# Editing a minibinder against a tetratricopeptide repeat protein

The binder covers a mostly helical surface of a tetratricopeptide repeat protein from Barnesiella intestinihominis, where leucines and tyrosines lie among polar and charged side chains.

Target sequence: YLSVLTVYQRLTIANPQVYELDLARAQNNLGNLYRDTQRYKESEEMYLSVLTVYQRLTIANPQVYEPDLADTQYNLGCLYYNIQRYEDSEEMYLSALEVYQRLTAVNPQVYEPYLVRACNNLSFLFLAQGNFEEAERYAREGSKYDFTHHTIYTNLAASLLLQGRYAEAEEIYLRYKEELKEDFLSDFEDFYRRGIIPPEREDDVERIKKLLSK

Starting binder, 72 residues: MNFSEALEYVYELAIEHAGNKEIRKELKKELPEIPEGDTTWSDLTPEDVELLNRIVDIYFDAAERRKRRRGR

The predicted pose of the binder on its target:
Amino acid sequence: YLSVLTVYQRLTIANPQVYELDLARAQNNLGNLYRDTQRYKESEEMYLSVLTVYQRLTIANPQVYEPDLADTQYNLGCLYYNIQRYEDSEEMYLSALEVYQRLTAVNPQVYEPYLVRACNNLSFLFLAQGNFEEAERYAREGSKYDFTHHTIYTNLAASLLLQGRYAEAEEIYLRYKEELKEDFLSDFEDFYRRGIIPPEREDDVERIKKLLSK
Amino acid sequence: MNFSEALEYVYELAIEHAGNKEIRKELKKELPEIPEGDTTWSDLTPEDVELLNRIVDIYFDAAERRKRRRGR
């Protein structure tokens, strides 16, 4: 029984796949840290190393590793959005969303938050590109599941407003004014800074800003 | 970028972002030795990986409280 324990300990120590997963987790977290601190090249290096590991493991054992692959794709999506590589960001987010949709169909309690987060970021990505119809589509998809924090409604309201659908947008801004006022206003500052507000929508944006100040 | 440089970067960030004297004290106790040299990622021991994970976790405990509001 000491000999059995010794053999088990040797096999655990000599199991490179277990070590590889611990390293992948560390590198993913380091990728997040580099992204937080605006070290984007280092962040990408870490995430790409992690992606390579999970792509390989998912081929061999898809049901075990597919959630980790999707998490890595989501993180790369966030990185590529931050450095304005919007096509790469979209590809990564869509790949992750496809997985989260399938996982949510089987295990909704676990995966709905991940699905909502992917929808929220896709919606915001399309807002940043001026594609307000796609932004609306993903905001509506995520809103099916966002019952507690309602943050997806910042993107839904903005997408409607910037399409010229003022009355529909106004209803959402008023409904969530108390909860989301600072988020709504923060988004407008970002929209002005990025130049994504169509000139014909500027009056509508200022009208909403006054509405939120009352 | 090598492991020792990454570890030192994370350690300095964790110290800088520690808003709590107790967290700062724990970091200094738990990080007495940062490996020197050009250790490659593939040459890491399990202990090296555990050390990196622990430091990164301490950093995110401090930073995550400031950044959780929108999940972006």
């Amino acid at each position: 029984y000491l000999s059995v324990l010794t053999v088990y300990q040797r096999l655990t120590i000599a199991n490179p796949q277990v070590y590889e997963l611990d390293l992948a987790r560390a590198q993913n977290n380091l990728g997040n840290l580099y992204r937080d601190t605006q070290r984007y090249k280092e962040s990408e290096e870490m995430y790409l190393s992690v992606l390579t590991v999970y792509q390989r493991l998912t081929i061999a054992n898809p049901q075990v590793y597919e959630p980790d692959l999707a998490d890595t794709q989501y993180n790369l999506g966030c990185l590529y959005y931050n450095i304005q590589r919007y096509e790469d960001s979209e590809e990564m987010y869509l790949s992750a969303l496809e997985v989260y949709q399938r996982l949510t169909a089987v295990n909704p309690q676990v995966y709905e938050p991940y699905l909502v987060r992917a929808c929220n970021n896709l919606s915001f990505l399309f807002l940043a590109q001026g594609n307000f119809e796609e932004a609306e589509r993903y905001a509506r998809e995520g809103s099916k599941y966002d019952f507690t924090h309602h943050t997806i409604y910042t993107n839904l309201a903005a997408s409607l407003l910037l399409q010229g659908r003022y009355a529909e947008a106004e209803e959402i801004y008023l409904r969530y004014k108390e909860e989301l006022k600072e988020d709504f206003l923060s988004d407008f500052e970002d929209f002005y800074r990025r130049g994504i507000i169509p000139p014909e929508r500027e009056d509508d944006v200022e009208r909403i800003k006054k509405l939120l100040s009352k | 970028m090598n492991f020792s440089e990454a570890l030192e970067y994370v350690y300095e960030l964790a110290i800088e972002h520690a808003g709590n004297k107790e967290i700062r004290k724990e970091l200094k106790k738990e990080l007495p030795e940062i490996p020197e040299g050009d250790t490659t990622w593939s040459d890491l021991t399990p202990e090296d990986v555990e050390l990196l994970n622990r430091i990164v976790d301490i950093y995110f405990d401090a930073a995550e409280r400031r950044k959780r509001r929108r999940g972006r």

The surface runs roughly from target Tyr19 to Arg39, facing the binder's first and third helices and a loop. All structures are computed, and so is every verdict on whether an edit helps, harms or preserves binding. The starting design serves as the current lead until a variant surpasses it.

## Step 1: Tyr59Met + Arg72Met

Binder Tyr59 rests against target Leu33, while the terminal Arg72 reaches target Phe124, Thr154, Asn155 and Asp187. Predicted binding is about unchanged, so the current lead stays. The variant cannot be placed reliably, leaving the methionines' contacts unknown.

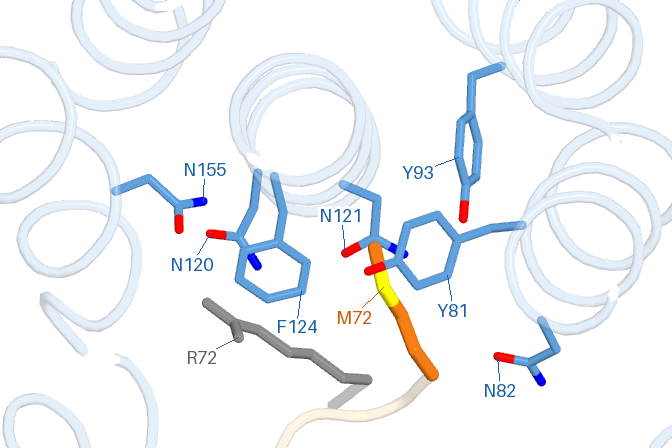
Arg72Met near target Phe124 and Asn155, with the old side chain gray, the new one orange and target residues blue. These views use one predicted model apiece and draw its polar contacts as dashes; the description keeps to bonds found in a majority of the models.

## Step 2: Leu13Val + Leu44Glu + Thr45Ala

Binder Leu13 touches target Leu33 and Thr37. Leu44 hydrogen-bonds through its backbone to target Tyr19, which Thr45 only grazes. This variant is a poorer predicted binder and is dropped. Its pose is uncertain, but less nonpolar bulk or the added charge could be responsible.

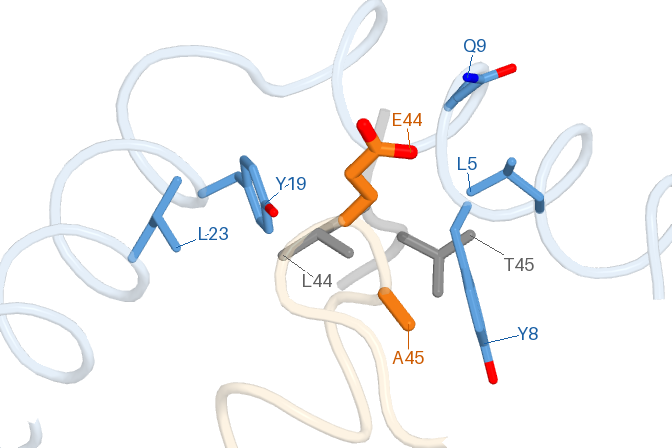
Leu44Glu + Thr45Ala, with target Tyr8, Tyr19 and Leu23.

## Step 3: Tyr9Asn + Leu13Ile

Binder Tyr9 lies against target Leu33, Tyr34 and Arg39 and hydrogen-bonds to Thr37; Leu13 shares Leu33 and Thr37. The modelled interaction holds roughly level, and neither edit is kept. Asn9 makes no lasting contact, but Ile13 adds target Arg39, and binder His17, Tyr59 and Phe60 gain contacts, perhaps compensating.

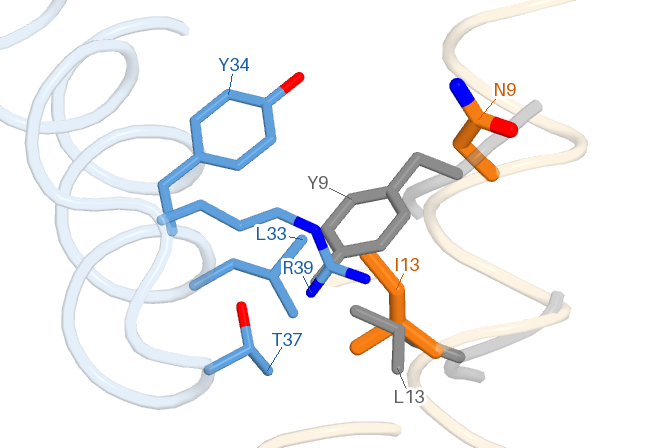
Tyr9Asn + Leu13Ile, with target Leu33, Tyr34, Thr37 and Arg39.

## Step 4: Leu13Ile + Leu44Ala

Binder Leu13 meets target Leu33 and Thr37, and the Leu44 backbone bonds to target Tyr19. The pair is predicted to strengthen binding and enters the current lead. Ile13 touches only Thr37, Ala44 keeps the backbone bond, and binder Trp41 gains target Leu23. A smaller neighbour may let the loop settle, though neither edit is tested alone.

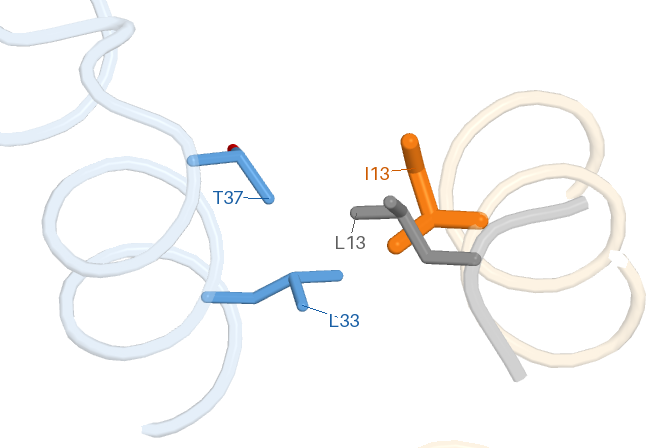
Leu13Ile beside target Leu33 and Thr37.

## Step 5: Tyr9Ile + Ala44Gly

Binder Tyr9 contacts target Tyr34, Thr37 and Arg39, while Ala44 holds the bond to target Tyr19. The modelled interaction gets much weaker, and the variant is discarded. No dependable pose emerges. Losing the aromatic ring may hurt, as may loosening the loop with glycine.

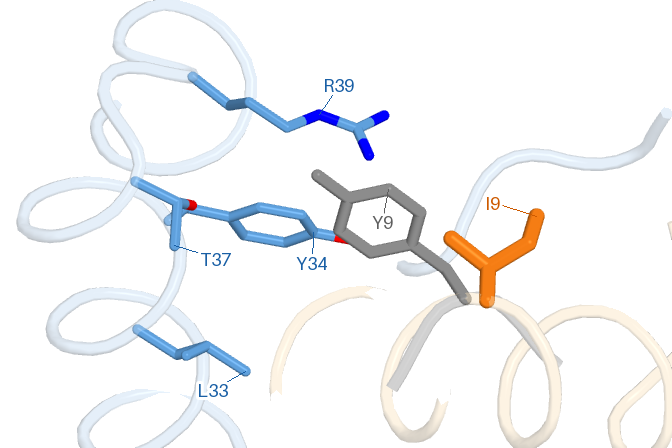
Tyr9Ile, with target Leu33, Tyr34, Thr37 and Arg39.

## Step 6: His17Arg + Glu47Gln

Neither binder residue touches the target consistently. The result is a better predicted binder and becomes the current lead. Arg17 reaches target Thr37, Gln47 meets target Tyr8, and binder Ile13 and Val56 gain target Leu33. Both edits make the binder less negative, which may suit a surface bearing Asp22 and Asp36.

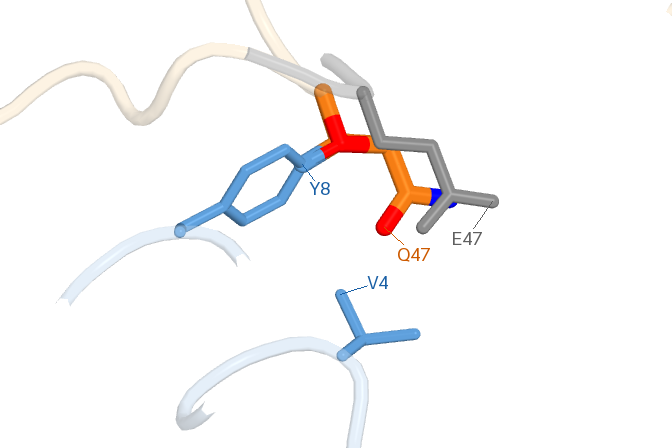
Glu47Gln near target Val4 and Tyr8.

## Step 7: Trp41Thr + Asn53His + Phe60Tyr

Binder Trp41 covers target Leu23, Gln27, Leu30 and Met46. Asn53 touches target Ala26 and hydrogen-bonds to Asn29, and Phe60 lies over target Asn32, Leu33 and Asp36. These edits are predicted to diminish binding sharply and are rejected. The pose is unresolved; threonine could hardly replace tryptophan's broad face, but the other edits may contribute.

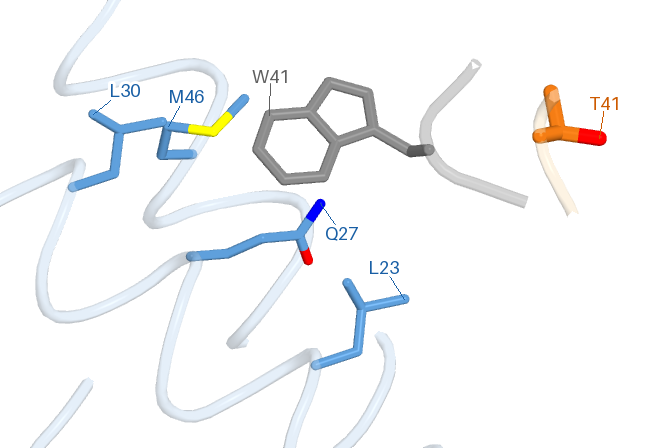
Trp41Thr, with the variant laid onto the earlier pose, beside target Leu23, Gln27, Leu30 and Met46.

## Step 8: Pro46Leu + Val56Phe + Phe60Gln

In the binder's third helix, Pro46 touches target Tyr8 and Tyr19, Val56 touches Asn29 and Leu33, and Phe60 touches Asn32, Leu33 and Asp36. Together the edits are predicted to boost binding, and all are carried forward.

The binder shifts. Leu46 meets target Thr12, Tyr19 and Asp22, Phe56 adds target Leu30, and Gln60 hydrogen-bonds to target Asn29 in place of binder Asn53. A ring over the leucines and an amide beside the asparagine plausibly match the surface better, although binder Glu50 now approaches the like-charged target Asp22.

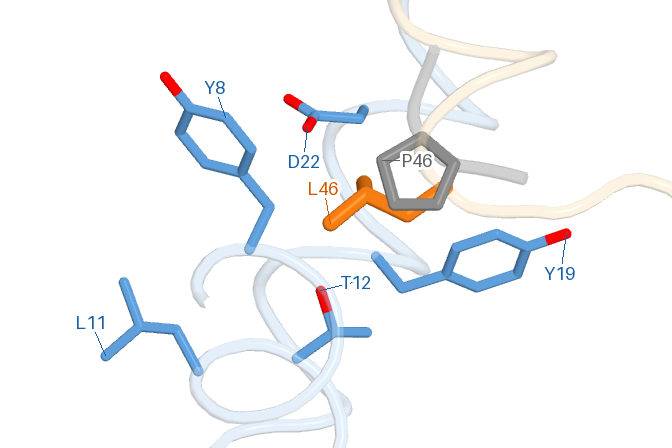
Pro46Leu, with target Tyr8, Thr12, Tyr19 and Asp22.

## Step 9: Tyr9Thr + Ala44Pro + Phe56Glu

Binder Tyr9 spans target Leu33, Tyr34, Thr37 and Arg39; Ala44 bonds to target Tyr19; Phe56 covers target Asn29, Leu30 and Leu33. This is a far poorer predicted binder, so the current lead stands. Without a trustworthy pose, the suspects include two lost rings, a constrained loop and a charge facing leucines.

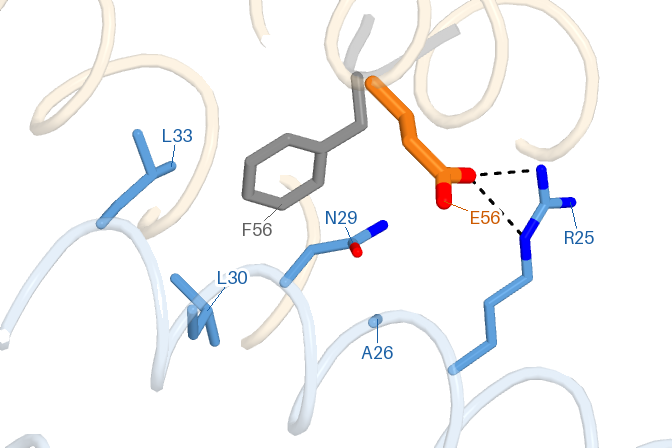
Phe56Glu, with target Asn29, Leu30 and Leu33.

## Step 10: Ala14Leu

Binder Ala14, in the first helix, has no persistent target contact. With leucine the modelled interaction gets stronger, and the edit is kept. Leu14 reaches target Leu33, while binder Val10 loses that contact and Leu46 loses target Thr12. The longer nonpolar side chain probably covers Leu33 better.

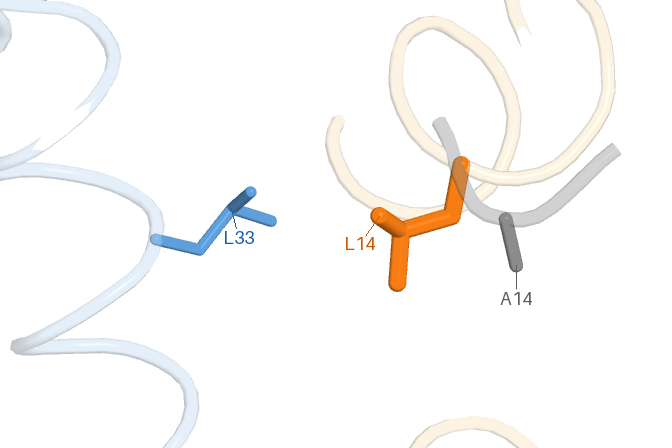
Ala14Leu beside target Leu33.

## Step 11: Ile55Val

Binder Ile55, in the third helix, makes no regular contact with the target. Removing one carbon is predicted to weaken binding greatly, so isoleucine stays. Val55 also makes none, and the interface offers no explanation. Ile55 may support the binder's own fold.

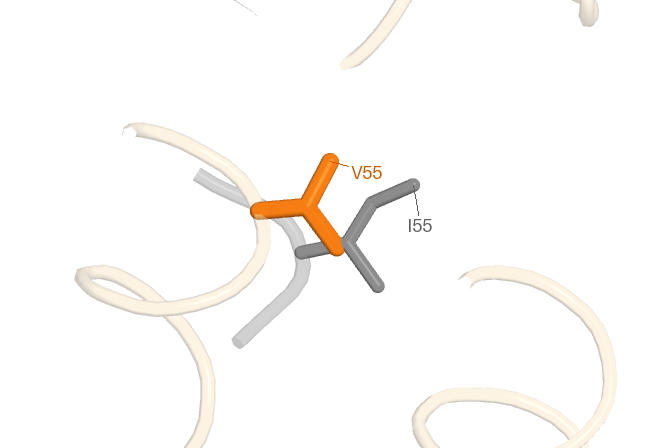
Ile55Val, with no target residue close enough to draw.

## Step 12: Tyr9Glu

Binder Tyr9 lies against target Leu33, Tyr34 and Arg39 and bonds to Thr37. Glutamate makes a much poorer predicted binder and is not adopted. Glu9 hydrogen-bonds to Tyr34 and forms a salt bridge with Arg39, but here these apparently cannot replace the ring's packing and the Thr37 bond.

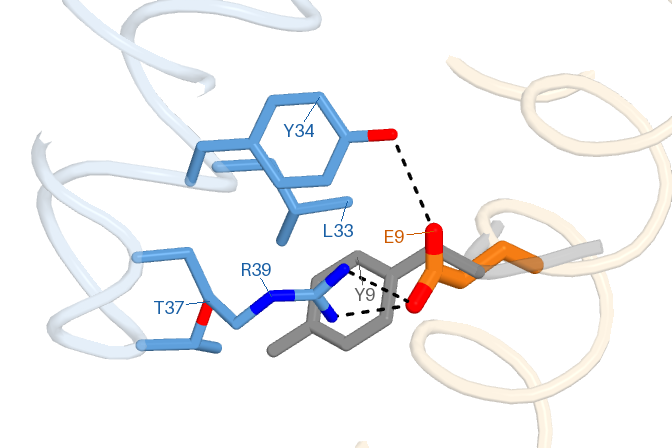
Tyr9Glu, with target Leu33, Tyr34, Thr37 and Arg39.

## Step 13: Tyr9Glu + Glu50Arg

Binder Tyr9 has the same four partners, and Glu50 sits near the negative target Asp22. Again the modelled interaction gets far weaker, leaving the current lead in place. In a shifted pose, Glu9 pairs with target Arg39 and Arg50 with Asp22, while binder Ala6 leaves target Leu30. Two salt bridges seem insufficient to offset the lost packing.

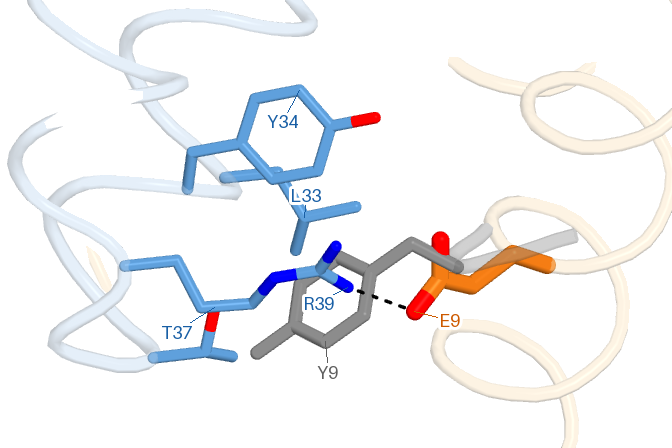
Tyr9Glu from the paired edit, near target Leu33, Tyr34, Thr37 and Arg39.

## Step 14: Tyr9Trp + Arg69Leu

Binder Tyr9 occupies its usual patch, while Arg69 reaches distant target residues Asn120, Thr151, Thr154 and Asp187. Predicted binding barely moves, and the edits are left out. The pose shifts, with Trp9 still touching target Leu33, Tyr34 and Arg39 but lacking the Thr37 bond. Leu69 makes no lasting contact. Another ring may be an adequate substitute, and Arg69's contacts look dispensable here.

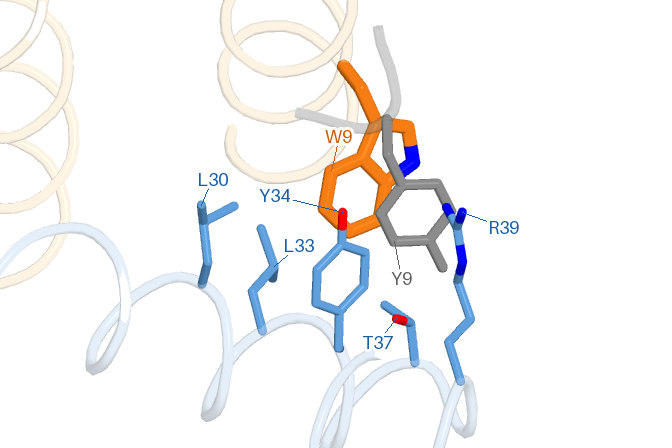
Tyr9Trp, with target Leu30, Leu33, Tyr34 and Arg39.

## Step 15: Phe56Tyr + Arg69Lys

Binder Phe56 covers target Asn29, Leu30 and Leu33, and Arg69 makes its distant contacts. The pair is predicted to diminish binding greatly and is discarded. Tyr56 retains only Asn29, binder Gln60 loses its bond there, and Lys69 holds no target contact. Since the previous step tolerated losing Arg69, a hydroxyl ill suited to the leucine patch is the likelier cause.

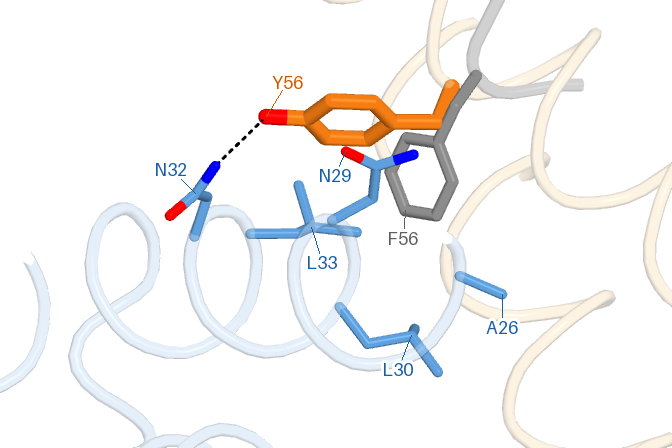
Phe56Tyr, with target Asn29, Leu30 and Leu33.

## Step 16: Ala6Thr + Val49Ile

Binder Ala6 touches target Leu30, and Val49 nestles among target Tyr19, Asp22 and Leu23. These edits are predicted to strengthen binding and join the current lead. Both keep their partners; binder Val10 regains target Leu33, while Trp41 loses target Leu23 and Gln27. Slightly larger side chains may fill the same spaces more snugly.

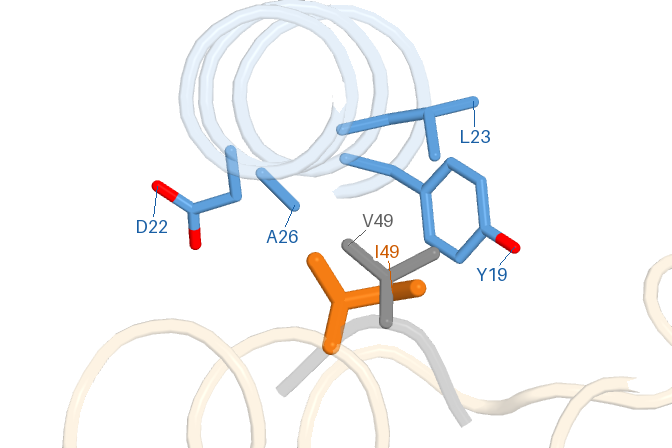
Val49Ile, with target Tyr19, Asp22, Leu23 and Ala26.

## Step 17: Arg17His + Thr45Ile + Leu52Phe

Binder Arg17 brushes target Leu33, Asp36 and Thr37, Thr45 skims target Tyr19, and Leu52 rests on target Ala26. The modelled interaction gets much weaker, and none of the edits survives. No reliable pose is found. Phenylalanine might crowd Ala26, but the effects cannot be separated.

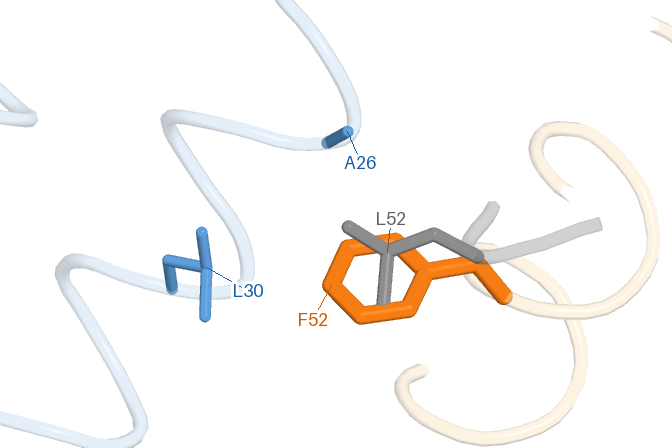
Leu52Phe near target Ala26 and Leu30.

## Step 18: Tyr9Glu + Ile15Tyr + Glu50Arg

Binder Tyr9 contacts target Leu33, Tyr34, Thr37 and Arg39, Ile15 has no steady partner, and Glu50 neighbours target Asp22. Predicted binding stays about the same, so the current lead is retained. The pose shifts, both salt bridges from step 13 return, and Tyr15 makes no lasting contact. Binder Asn53 gains a bond to target Asn29, and Arg69 to target Thr154 and Asp187. These may compensate, but both Tyr15 and the step 16 edits distinguish this variant from step 13.

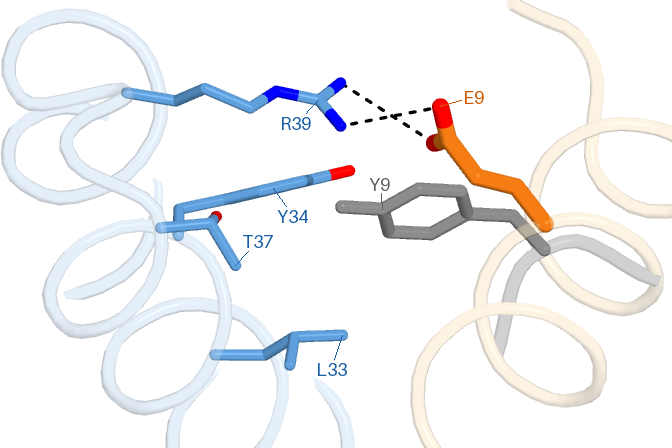
Tyr9Glu from the triple edit, near target Leu33, Tyr34, Thr37 and Arg39.

## The resulting design

The best design comes from step 16 and combines the edits of steps 4, 6, 8, 10 and 16. It is a far better predicted binder than the start, with a confidently modelled interface.

Final sequence: MNFSETLEYVYEILIERAGNKEIRKELKKELPEIPEGDTTWSDATLQDIELLNRIFDIYQDAAERRKRRRGR

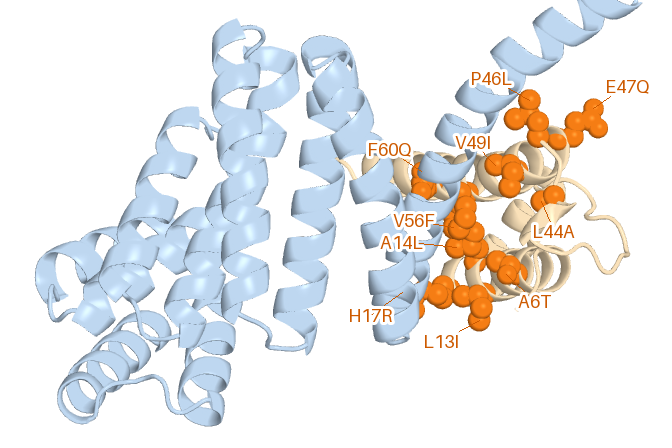
The final complex, with the target pale blue, the binder pale orange and side chains that differ from the start as orange spheres.

## What this target wants

The predictions favor nonpolar cover for target Leu30 and Leu33, supplied by binder Thr6, Val10, Ile13, Trp41 and Phe56, with leucine preferred to alanine at position 14. Binder position 9 suits an aromatic ring against target Leu33, Tyr34 and Arg39, though some combinations tolerate its loss.

Around target Tyr19, Leu23 and Ala26, they favor aliphatic side chains at binder positions 46, 49 and 52, with Ala44 offering a backbone hydrogen bond. Polar partners complete the interface: binder Asn53 bonds to the target backbone, Asp57 pairs with target Arg25, and Gln60 bonds to target Asn29.

The predictions argue against shortening binder Ile55 or trading Tyr9's ring for a salt bridge alone. Less certainly, because these edits came in groups, they disfavor polar groups at binder position 56, a small residue at 41, a bulky ring at 52, and glycine, proline or glutamate at 44.